The binder, a nanobody, covered a patch of the large ribosomal subunit protein eL33 made of several strands, their neighboring loops and the side of a helix. Lysines and arginines were plentiful there, interspersed with small and hydrophobic residues. All structures and binding outcomes described here were computed from predicted complexes, not measured.

Target sequence: MAKGVVIQFRRGRKTYTPRHFLIEIGGLKSREEAKKWVGKIVRWKSSGKKEKVISGKISAPHGKKGVVRAIFERGLPGQAIGTEVEIDGT

Starting nanobody: EVQLVESGGGLVQAGGSLRLSCVASGITLRDYPMAWYRQPPGNERDWVATIYETLRIYADSVKGRFTVSRDNAKNTLYLQMNSLEPEDTATYYCWDEDNDIWGQGTLVTVSS

Here is the predicted structure of the unmutated complex.
């Protein structure tokens, strides 16, 4: 089980994509390394009394260093920014 | 200049099928994550499907009914829509995620 960090929601010029986020995965040095993660399941778990799990998939590399795009089953709350996600192992 | 042009929309009865096309120029589609979105009347634009490398991922509402594919020789993205429902009525757009380029859209109307 690998770890990543939610950086921000992803936004295009003409889109409102509340389910799309950028995830930082430590140790990735290139777009080619990031491509190996495409298709892997990512899970965000809320803190607090009632744990919520929101799942998604890594859809594409983003940029050249250690960042990937992910599409979640539903939008993450704002408090998810900066928090950890779990990614199914390689 | 990157351009995307959708076609194939129209009026279809519930239960029917349509295939949408998105022809690209100025890029090689194979190299980019591509997506289909749709905007139902009076609603926001919703994600439908993404295609990149071997990945094909679908919104739950269309999984099992829609198939995204690509013809690299024709530089064309496809969305095969089967078992259409009235709720599928929308303007459908293709999107180049990396360059943030949209097509103009093609209207699909599904009647009951």
């Amino acid at each position: 089980m690998a770890k990543g960090v939610v950086i921000q929601f992803r936004r295009g010029r003409k889109t409102y994509t509340p389910r799309h986020f950028l995830i930082e995965i430590g140790g990735l040095k290139s777009r080619e390394e990031a491509k190996k993660w495409v298709g892997k399941i990512v899970r965000w778990k809320s803190s607090g009394k009632k744990e919520k799990v929101i799942s998604g998939k890594i859809s594409a590399p983003h940029g050249k260093k250690g960042v990937v795009r992910a599409i979640f089953e539903r939008g993450l709350p704002g408090q998810a920014i900066g928090t950890e996600v779990e990614i199914d192992g390689t | 200049e990157v351009q995307l042009v959708e076609s194939g929309g129209g009026l279809v009865q519930a239960g029917g099928s349509l295939r949408l096309s998105c022809v690209a120029s100025g890029i090689t589609l194979r190299d980019y994550p591509m997506a289909w979105y749709r905007q139902p009347p009076g609603n926001e634009r919703d994600w439908v499907a993404t295609i990149y490398e071997t990945l094909r991922i679908y919104a739950d509402s269309v999984k099992g009914r829609f198939t995204v594919s690509r013809d690299n020789a024709k530089n064309t993205l496809y969305l095969q829509m089967n078992s259409l429902e009235p709720e599928d009525t929308a303007t459908y757009y293709c999107w180049d995620e990396d360059n943030d380029i949209w097509g103009q859209g093609t209207l699909v109307t599904v009647s009951s």

Numbering runs sequentially along each chain, without an antibody scheme. Mutated residues always belong to the binder, and the partners they touch belong to the target. The starting nanobody served as the first lead.

The first variant paired Y52D with I57W in CDR2. Tyr52 had packed against the target's Lys35, Val38, Ala60 and Pro61, while Ile57 only grazed Lys57. The modelled interface deteriorated sharply, and no reliable pose emerged. Replacing a broad aromatic ring with a short charged group probably cost packing, though the tryptophan may have contributed.

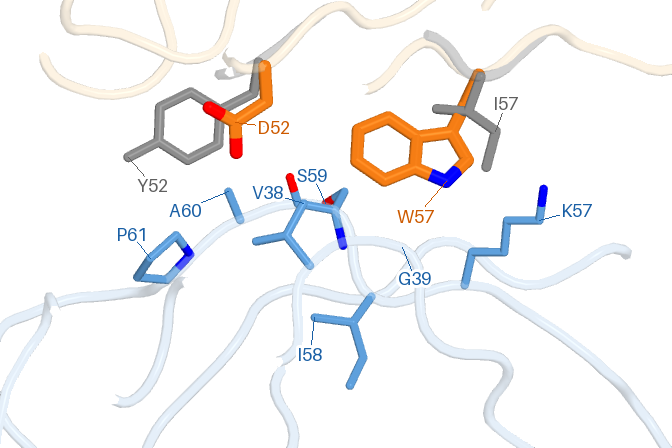
Y52D and I57W overlaid on the lead's pose, with old side chains gray, new ones orange and target residues, including Val38, Lys57 and Pro61, blue. These views use one predicted model apiece and draw its polar contacts as dashes; the text counts only contacts that most of the models share.

Next came T50N and R56E, also in CDR2. Thr50 had brushed the target's Ile71, and Arg56 had no steady partner. This variant was more likely to bind, by the model, and became the current lead. Asn50 packed on Ile71, and the binder's Leu55 traded Ser59 for Gly39. Glu56 made no steady contact, but its negative charge may have suited this basic surface.

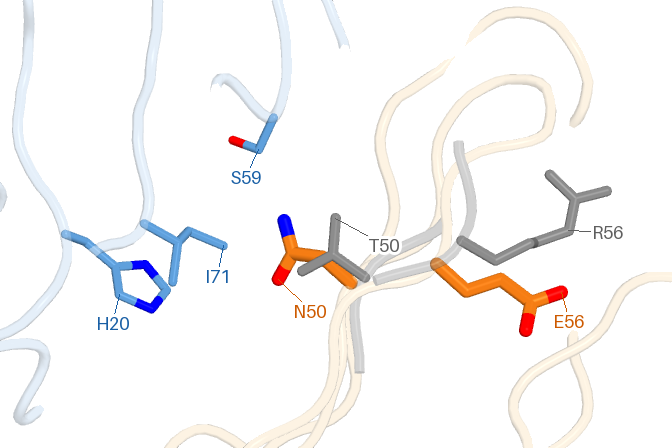
T50N and R56E, shown with the target's His20, Ser59 and Ile71.

P33L and L55F enlarged two residues: Pro33 in CDR1, which rested on Ala60, and Leu55, which lay against Val38 and Gly39. Binding became far less likely in the model, which could not place the nanobody with confidence. Crowding at either site is a possible cause.

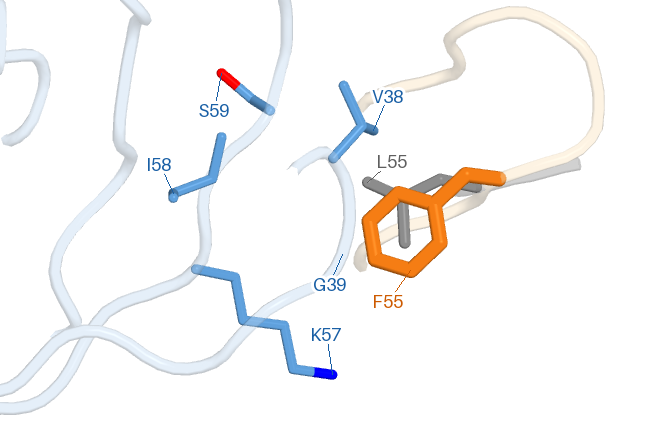
L55F beside the target's Val38, Gly39 and Ser59.

E53H, L55S, I57L and A59G reworked CDR2. Glu53 had formed a salt bridge with Lys35, Leu55 covered Val38, Ile57 now packed on Lys57, Ser59 and Ile71, and Ala59 skimmed Arg19. The modelled interface fell apart. Giving up a charge pair and hydrophobic bulk together was plausibly too costly.

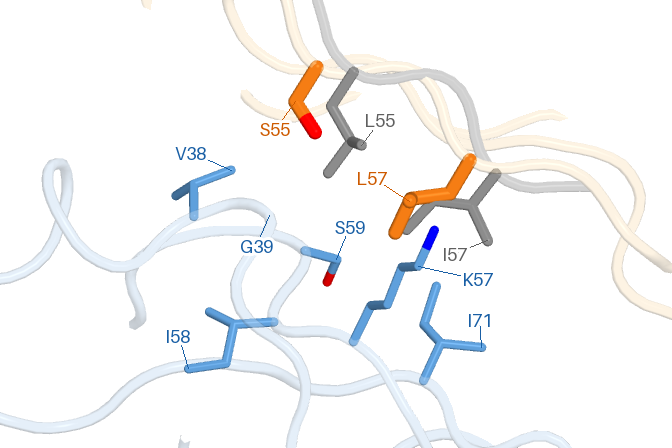
I57L and L55S near the target's Val38, Lys57 and Ile71.

Another variant combined P33G, N50S and D98R. Pro33 and Asn50 had contacted Ala60 and Ile71, and Asp98 in CDR3 bridged to Arg31 and Arg69. By the model, it was much less likely to bind and had no settled pose. An arginine facing arginines would be expected to turn attraction into repulsion.

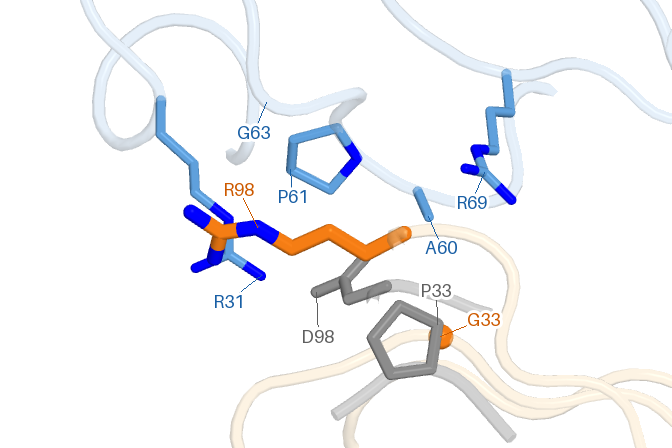
D98R and P33G with the target's Arg31, Ala60 and Arg69.

Y52N, L55Y, I57L and D98P changed the CDR2 residues lying over Val38, Pro61 and Ile71, along with the aspartate paired with Arg31 and Arg69. The modelled interface deteriorated severely, leaving no dependable arrangement. Asparagine offers less packing surface than tyrosine and proline cannot form a salt bridge, so several losses may have added up.

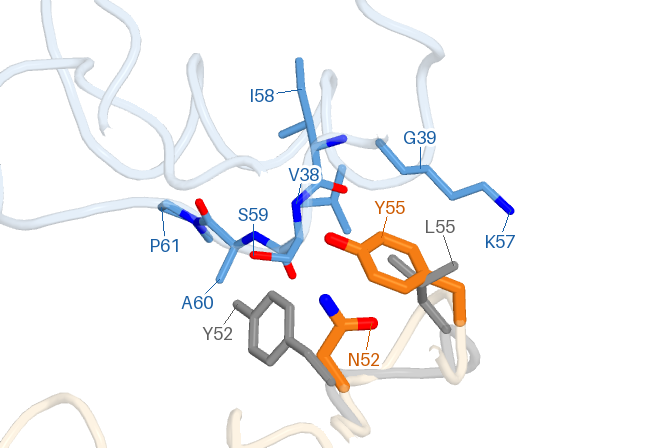
L55Y and Y52N superimposed on the lead's pose, near the target's Val38, Gly39 and Pro61.

P33D and Y52I altered two residues that shared Ala60 as a partner, with Tyr52 also reaching Lys35, Val38 and Pro61. The predicted chance of binding dropped steeply, and the pose was uncertain. Isoleucine may not replace a flat ring here, and aspartate may sit poorly against a methyl group.

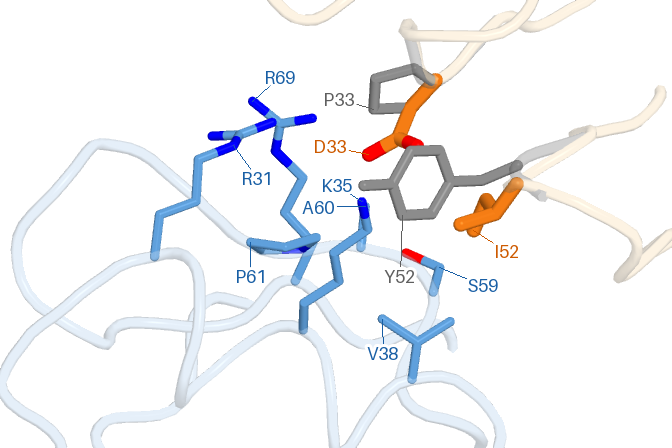
Y52I and P33D on the lead's pose, with the target's Val38, Ala60 and Pro61.

With P33M, N50S, Y52F and D98Y, the mutations fell on contacts with Ala60, Ile71, the Val38 and Pro61 patch, and Arg31 and Arg69. The model rated binding far less likely and found no convincing complex. Y52F removed only a hydroxyl, so the longer residue at 33 or the lost charge at 98 may have mattered more.

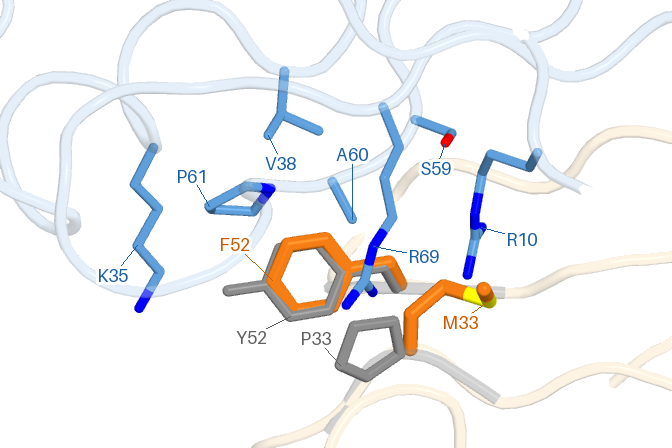
Y52F and P33M laid over the lead's pose, near the target's Val38, Ala60 and Pro61.

P33E, N50Q and E53K lengthened the side chains touching Ala60 and Ile71 and reversed the charge paired with Lys35. A large deterioration of the modelled interface followed, with no trustworthy pose. Lysine opposite lysine is one likely cause, and crowding is another.

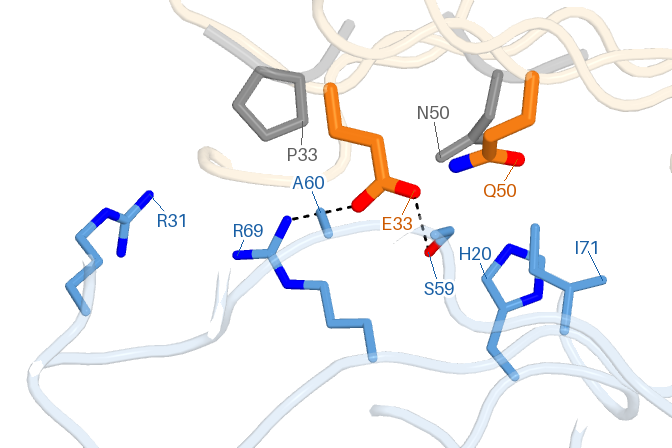
P33E and N50Q alongside the target's Ala60, Arg69 and Ile71.

E53R and L55Y replaced the glutamate paired with Lys35 and the leucine on Val38 and Gly39. The nanobody became much less likely to bind, by the model, and its position was unresolved. A positive charge opposite Lys35 was again suspect, although the tyrosine could share the blame.

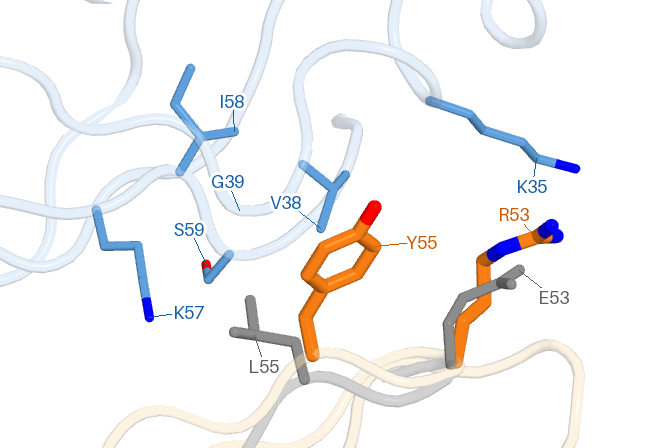
L55Y and E53R with the target's Lys35, Val38 and Gly39.

In the following variant, N50S shortened the residue on Ile71, while Y52W and L55F enlarged those flanking Val38. The modelled interface worsened greatly and yielded no firm pose. Two larger rings may have competed for the same stretch of surface.

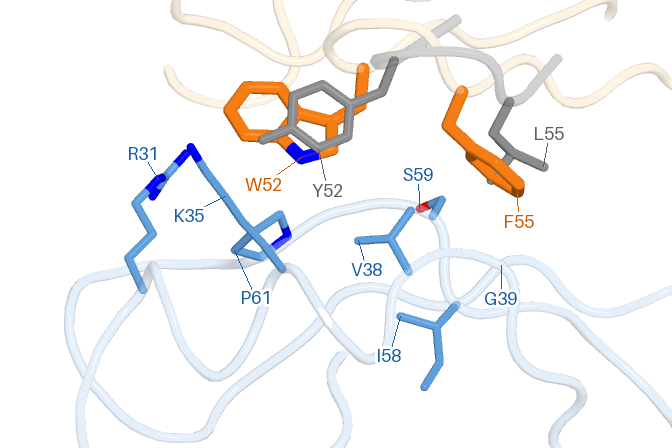
Y52W and L55F around the target's Lys35, Val38 and Pro61.

Y52W and L55F, both bordering Val38, were then combined with D98Y at the partner of Arg31 and Arg69. Predicted binding was again far less likely, without a credible pose. Keeping Asn50 did not rescue the enlarged rings, though neutralizing position 98 clouded the comparison.

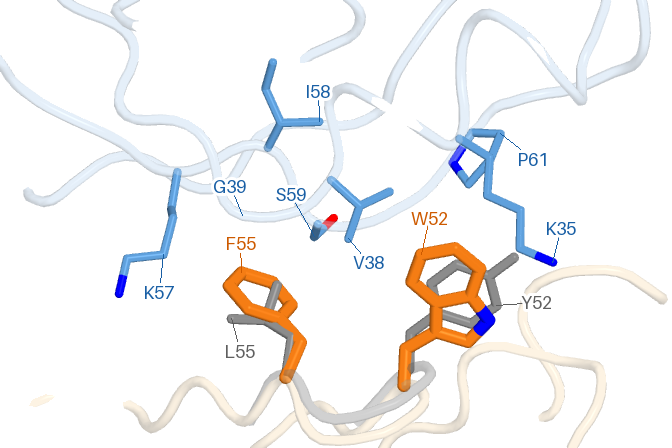
Y52W and L55F placed on the lead's pose, near the target's Val38, Gly39 and Pro61.

R30D and Y32L changed CDR1 residues with no steady partners, and I57F changed the residue on Lys57, Ser59 and Ile71. The modelled interface improved, making this the current lead. Phe57 kept the same partners, and positions 30 and 32 stayed free. The binder's Asp31 gained a backbone hydrogen bond to the target's Arg31 and a salt bridge to Lys35, and the binder's Asp60 paired with Arg19. Tyr52 and Glu53 stopped packing on Lys35, though the Glu53 salt bridge remained. A reshaped, more acidic CDR1 may have helped, but no mutation was isolated.

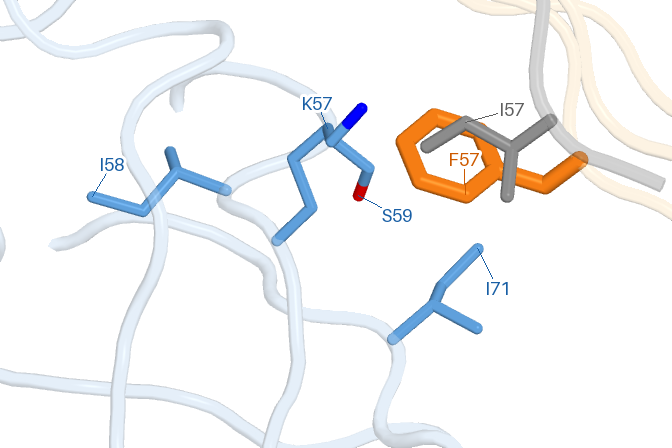
I57F against the target's Lys57, Ser59 and Ile71.

P33W, Y52F, Y58N and D100L came next. Pro33 and Tyr52 had met at Ala60, Tyr58 lightly touched Arg19, and Asp100 had no regular partner. The model judged binding much less likely and gave no clear pose. Tryptophan was plausibly too large for the proline's place.

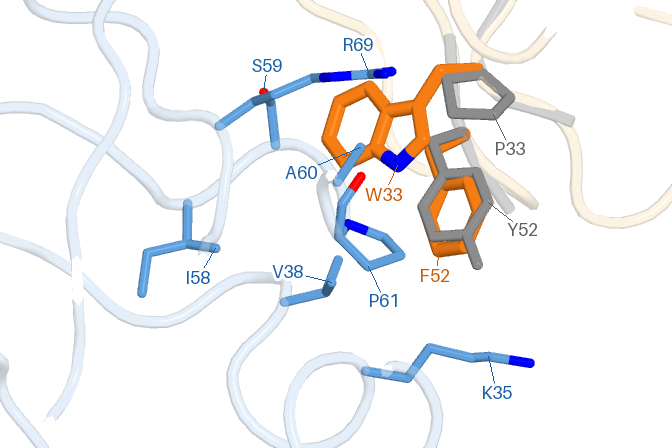
P33W and Y52F overlaid on the lead's pose, with the target's Val38, Ala60 and Pro61.

F57E, E97D, D98R and D100N affected the ring on Lys57, Ser59 and Ile71, the glutamate bridging Arg10 and Arg69, the aspartate bridging Arg31 and Arg69, and an unpaired aspartate. The modelled interface collapsed. CDR3 had lost much of its negative charge opposite a cluster of arginines, a likely penalty on top of the missing ring.

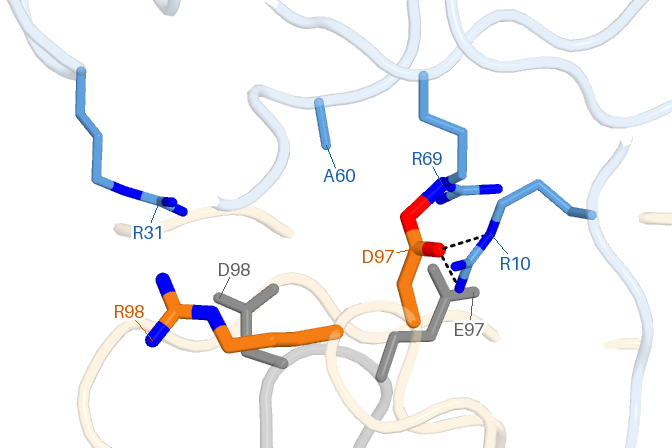
E97D and D98R facing the target's Arg10, Arg31 and Arg69.

L29I, P33S, N50T and W95E were tried together. Leu29 had no steady contact, Pro33 and Asn50 lay on Ala60 and Ile71, and Trp95 in CDR3 grazed Arg10. By the model, this variant was more likely to bind, and it took over as the current lead. Glu95 formed a salt bridge with the target's Arg11, Ser33 lightly touched Ala60 and Arg69, and the restored Thr50 packed on Ile71. In the binder's framework, Tyr37 gained a hydrogen bond to Arg11, Glu44 packed on Tyr16, and Arg45 no longer sat close to the like-charged Lys14. The binder's Asp98 lost Arg69, and its Trp47 lost Arg19. The new charge pair is a plausible explanation, though not a separately tested one.

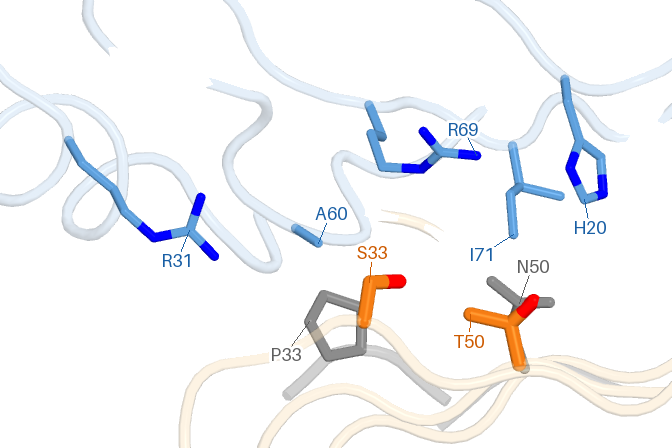
P33S and N50T near the target's Ala60, Arg69 and Ile71.

D31Y, Y52F, F57W and E97N removed the acids paired with Arg31, Lys35 and Arg69 and altered the rings on Val38 and Ile71. The predicted likelihood of binding plunged, and no pose was well supported. The lost salt bridges probably contributed, but the ring changes could not be cleared.

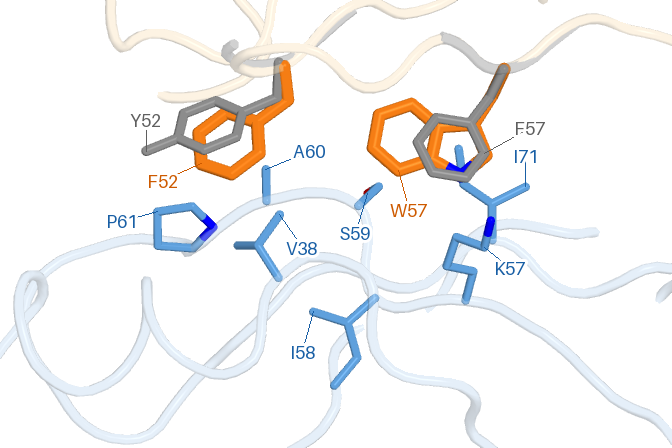
F57W and Y52F set on the lead's pose, with the target's Val38, Lys57 and Ile71.

L32N, L55F, E56R and E95W changed a leucine brushing Arg31, the leucine on Val38, an unpaired glutamate and the partner of Arg11. The modelled interface deteriorated, and the current lead was kept. Phe55 still packed on Val38, so that ring could fit, while Asn32 and Arg56 had no steady contacts. Trp95 exchanged the salt bridge for packing on Thr17 and His20. The binder's Tyr37 gained His20 and its Asp46 paired with Arg19, but its Asp31 lost both Arg31 and Lys35. The added contacts apparently did not make up for the lost charge pairs.

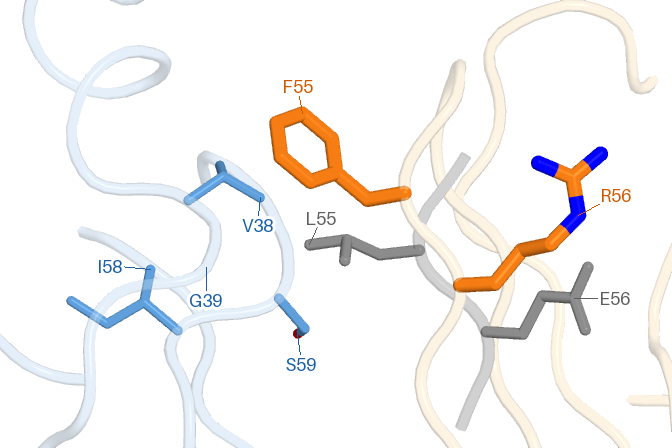
L55F and E56R with the target's Val38, Gly39 and Ser59.

The best design overall carried L29I, R30D, Y32L, P33S, R56E, I57F and W95E, with position 50 back at threonine. By the model it was far more likely to bind than the start, although its predicted interface was only moderately confident.

Final nanobody: EVQLVESGGGLVQAGGSLRLSCVASGITIDDLSMAWYRQPPGNERDWVATIYETLEFYADSVKGRFTVSRDNAKNTLYLQMNSLEPEDTATYYCEDEDNDIWGQGTLVTVSS

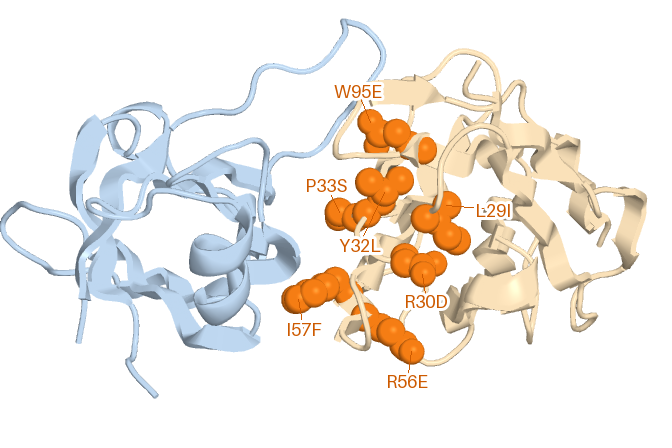
The whole final complex, with the target pale blue, the binder pale orange and side chains that differ from the start as orange spheres.

Against this target, the predictions favor acidic side chains around a compact hydrophobic contact. The binder's Asp31, Glu53, Asp60, Glu95, Glu97 and Asp98 met the target's Arg31, Lys35, Arg19, Arg11 and Arg69. The binder's Tyr52 and Leu55 covered Val38, with the tyrosine extending to Ala60 and Pro61, while Trp47, Thr50 and Phe57 gathered on Ile71. Framework residues Tyr37, Glu44 and Arg45 held the target's loop from Arg11 to Thr17, the arginine through its backbone. The predictions favor keeping position 33 small, as proline or serine, and argue against replacing Tyr52 or making positions 53 and 98 neutral or positive. Because every variant carried several mutations, these preferences are inferences from combinations.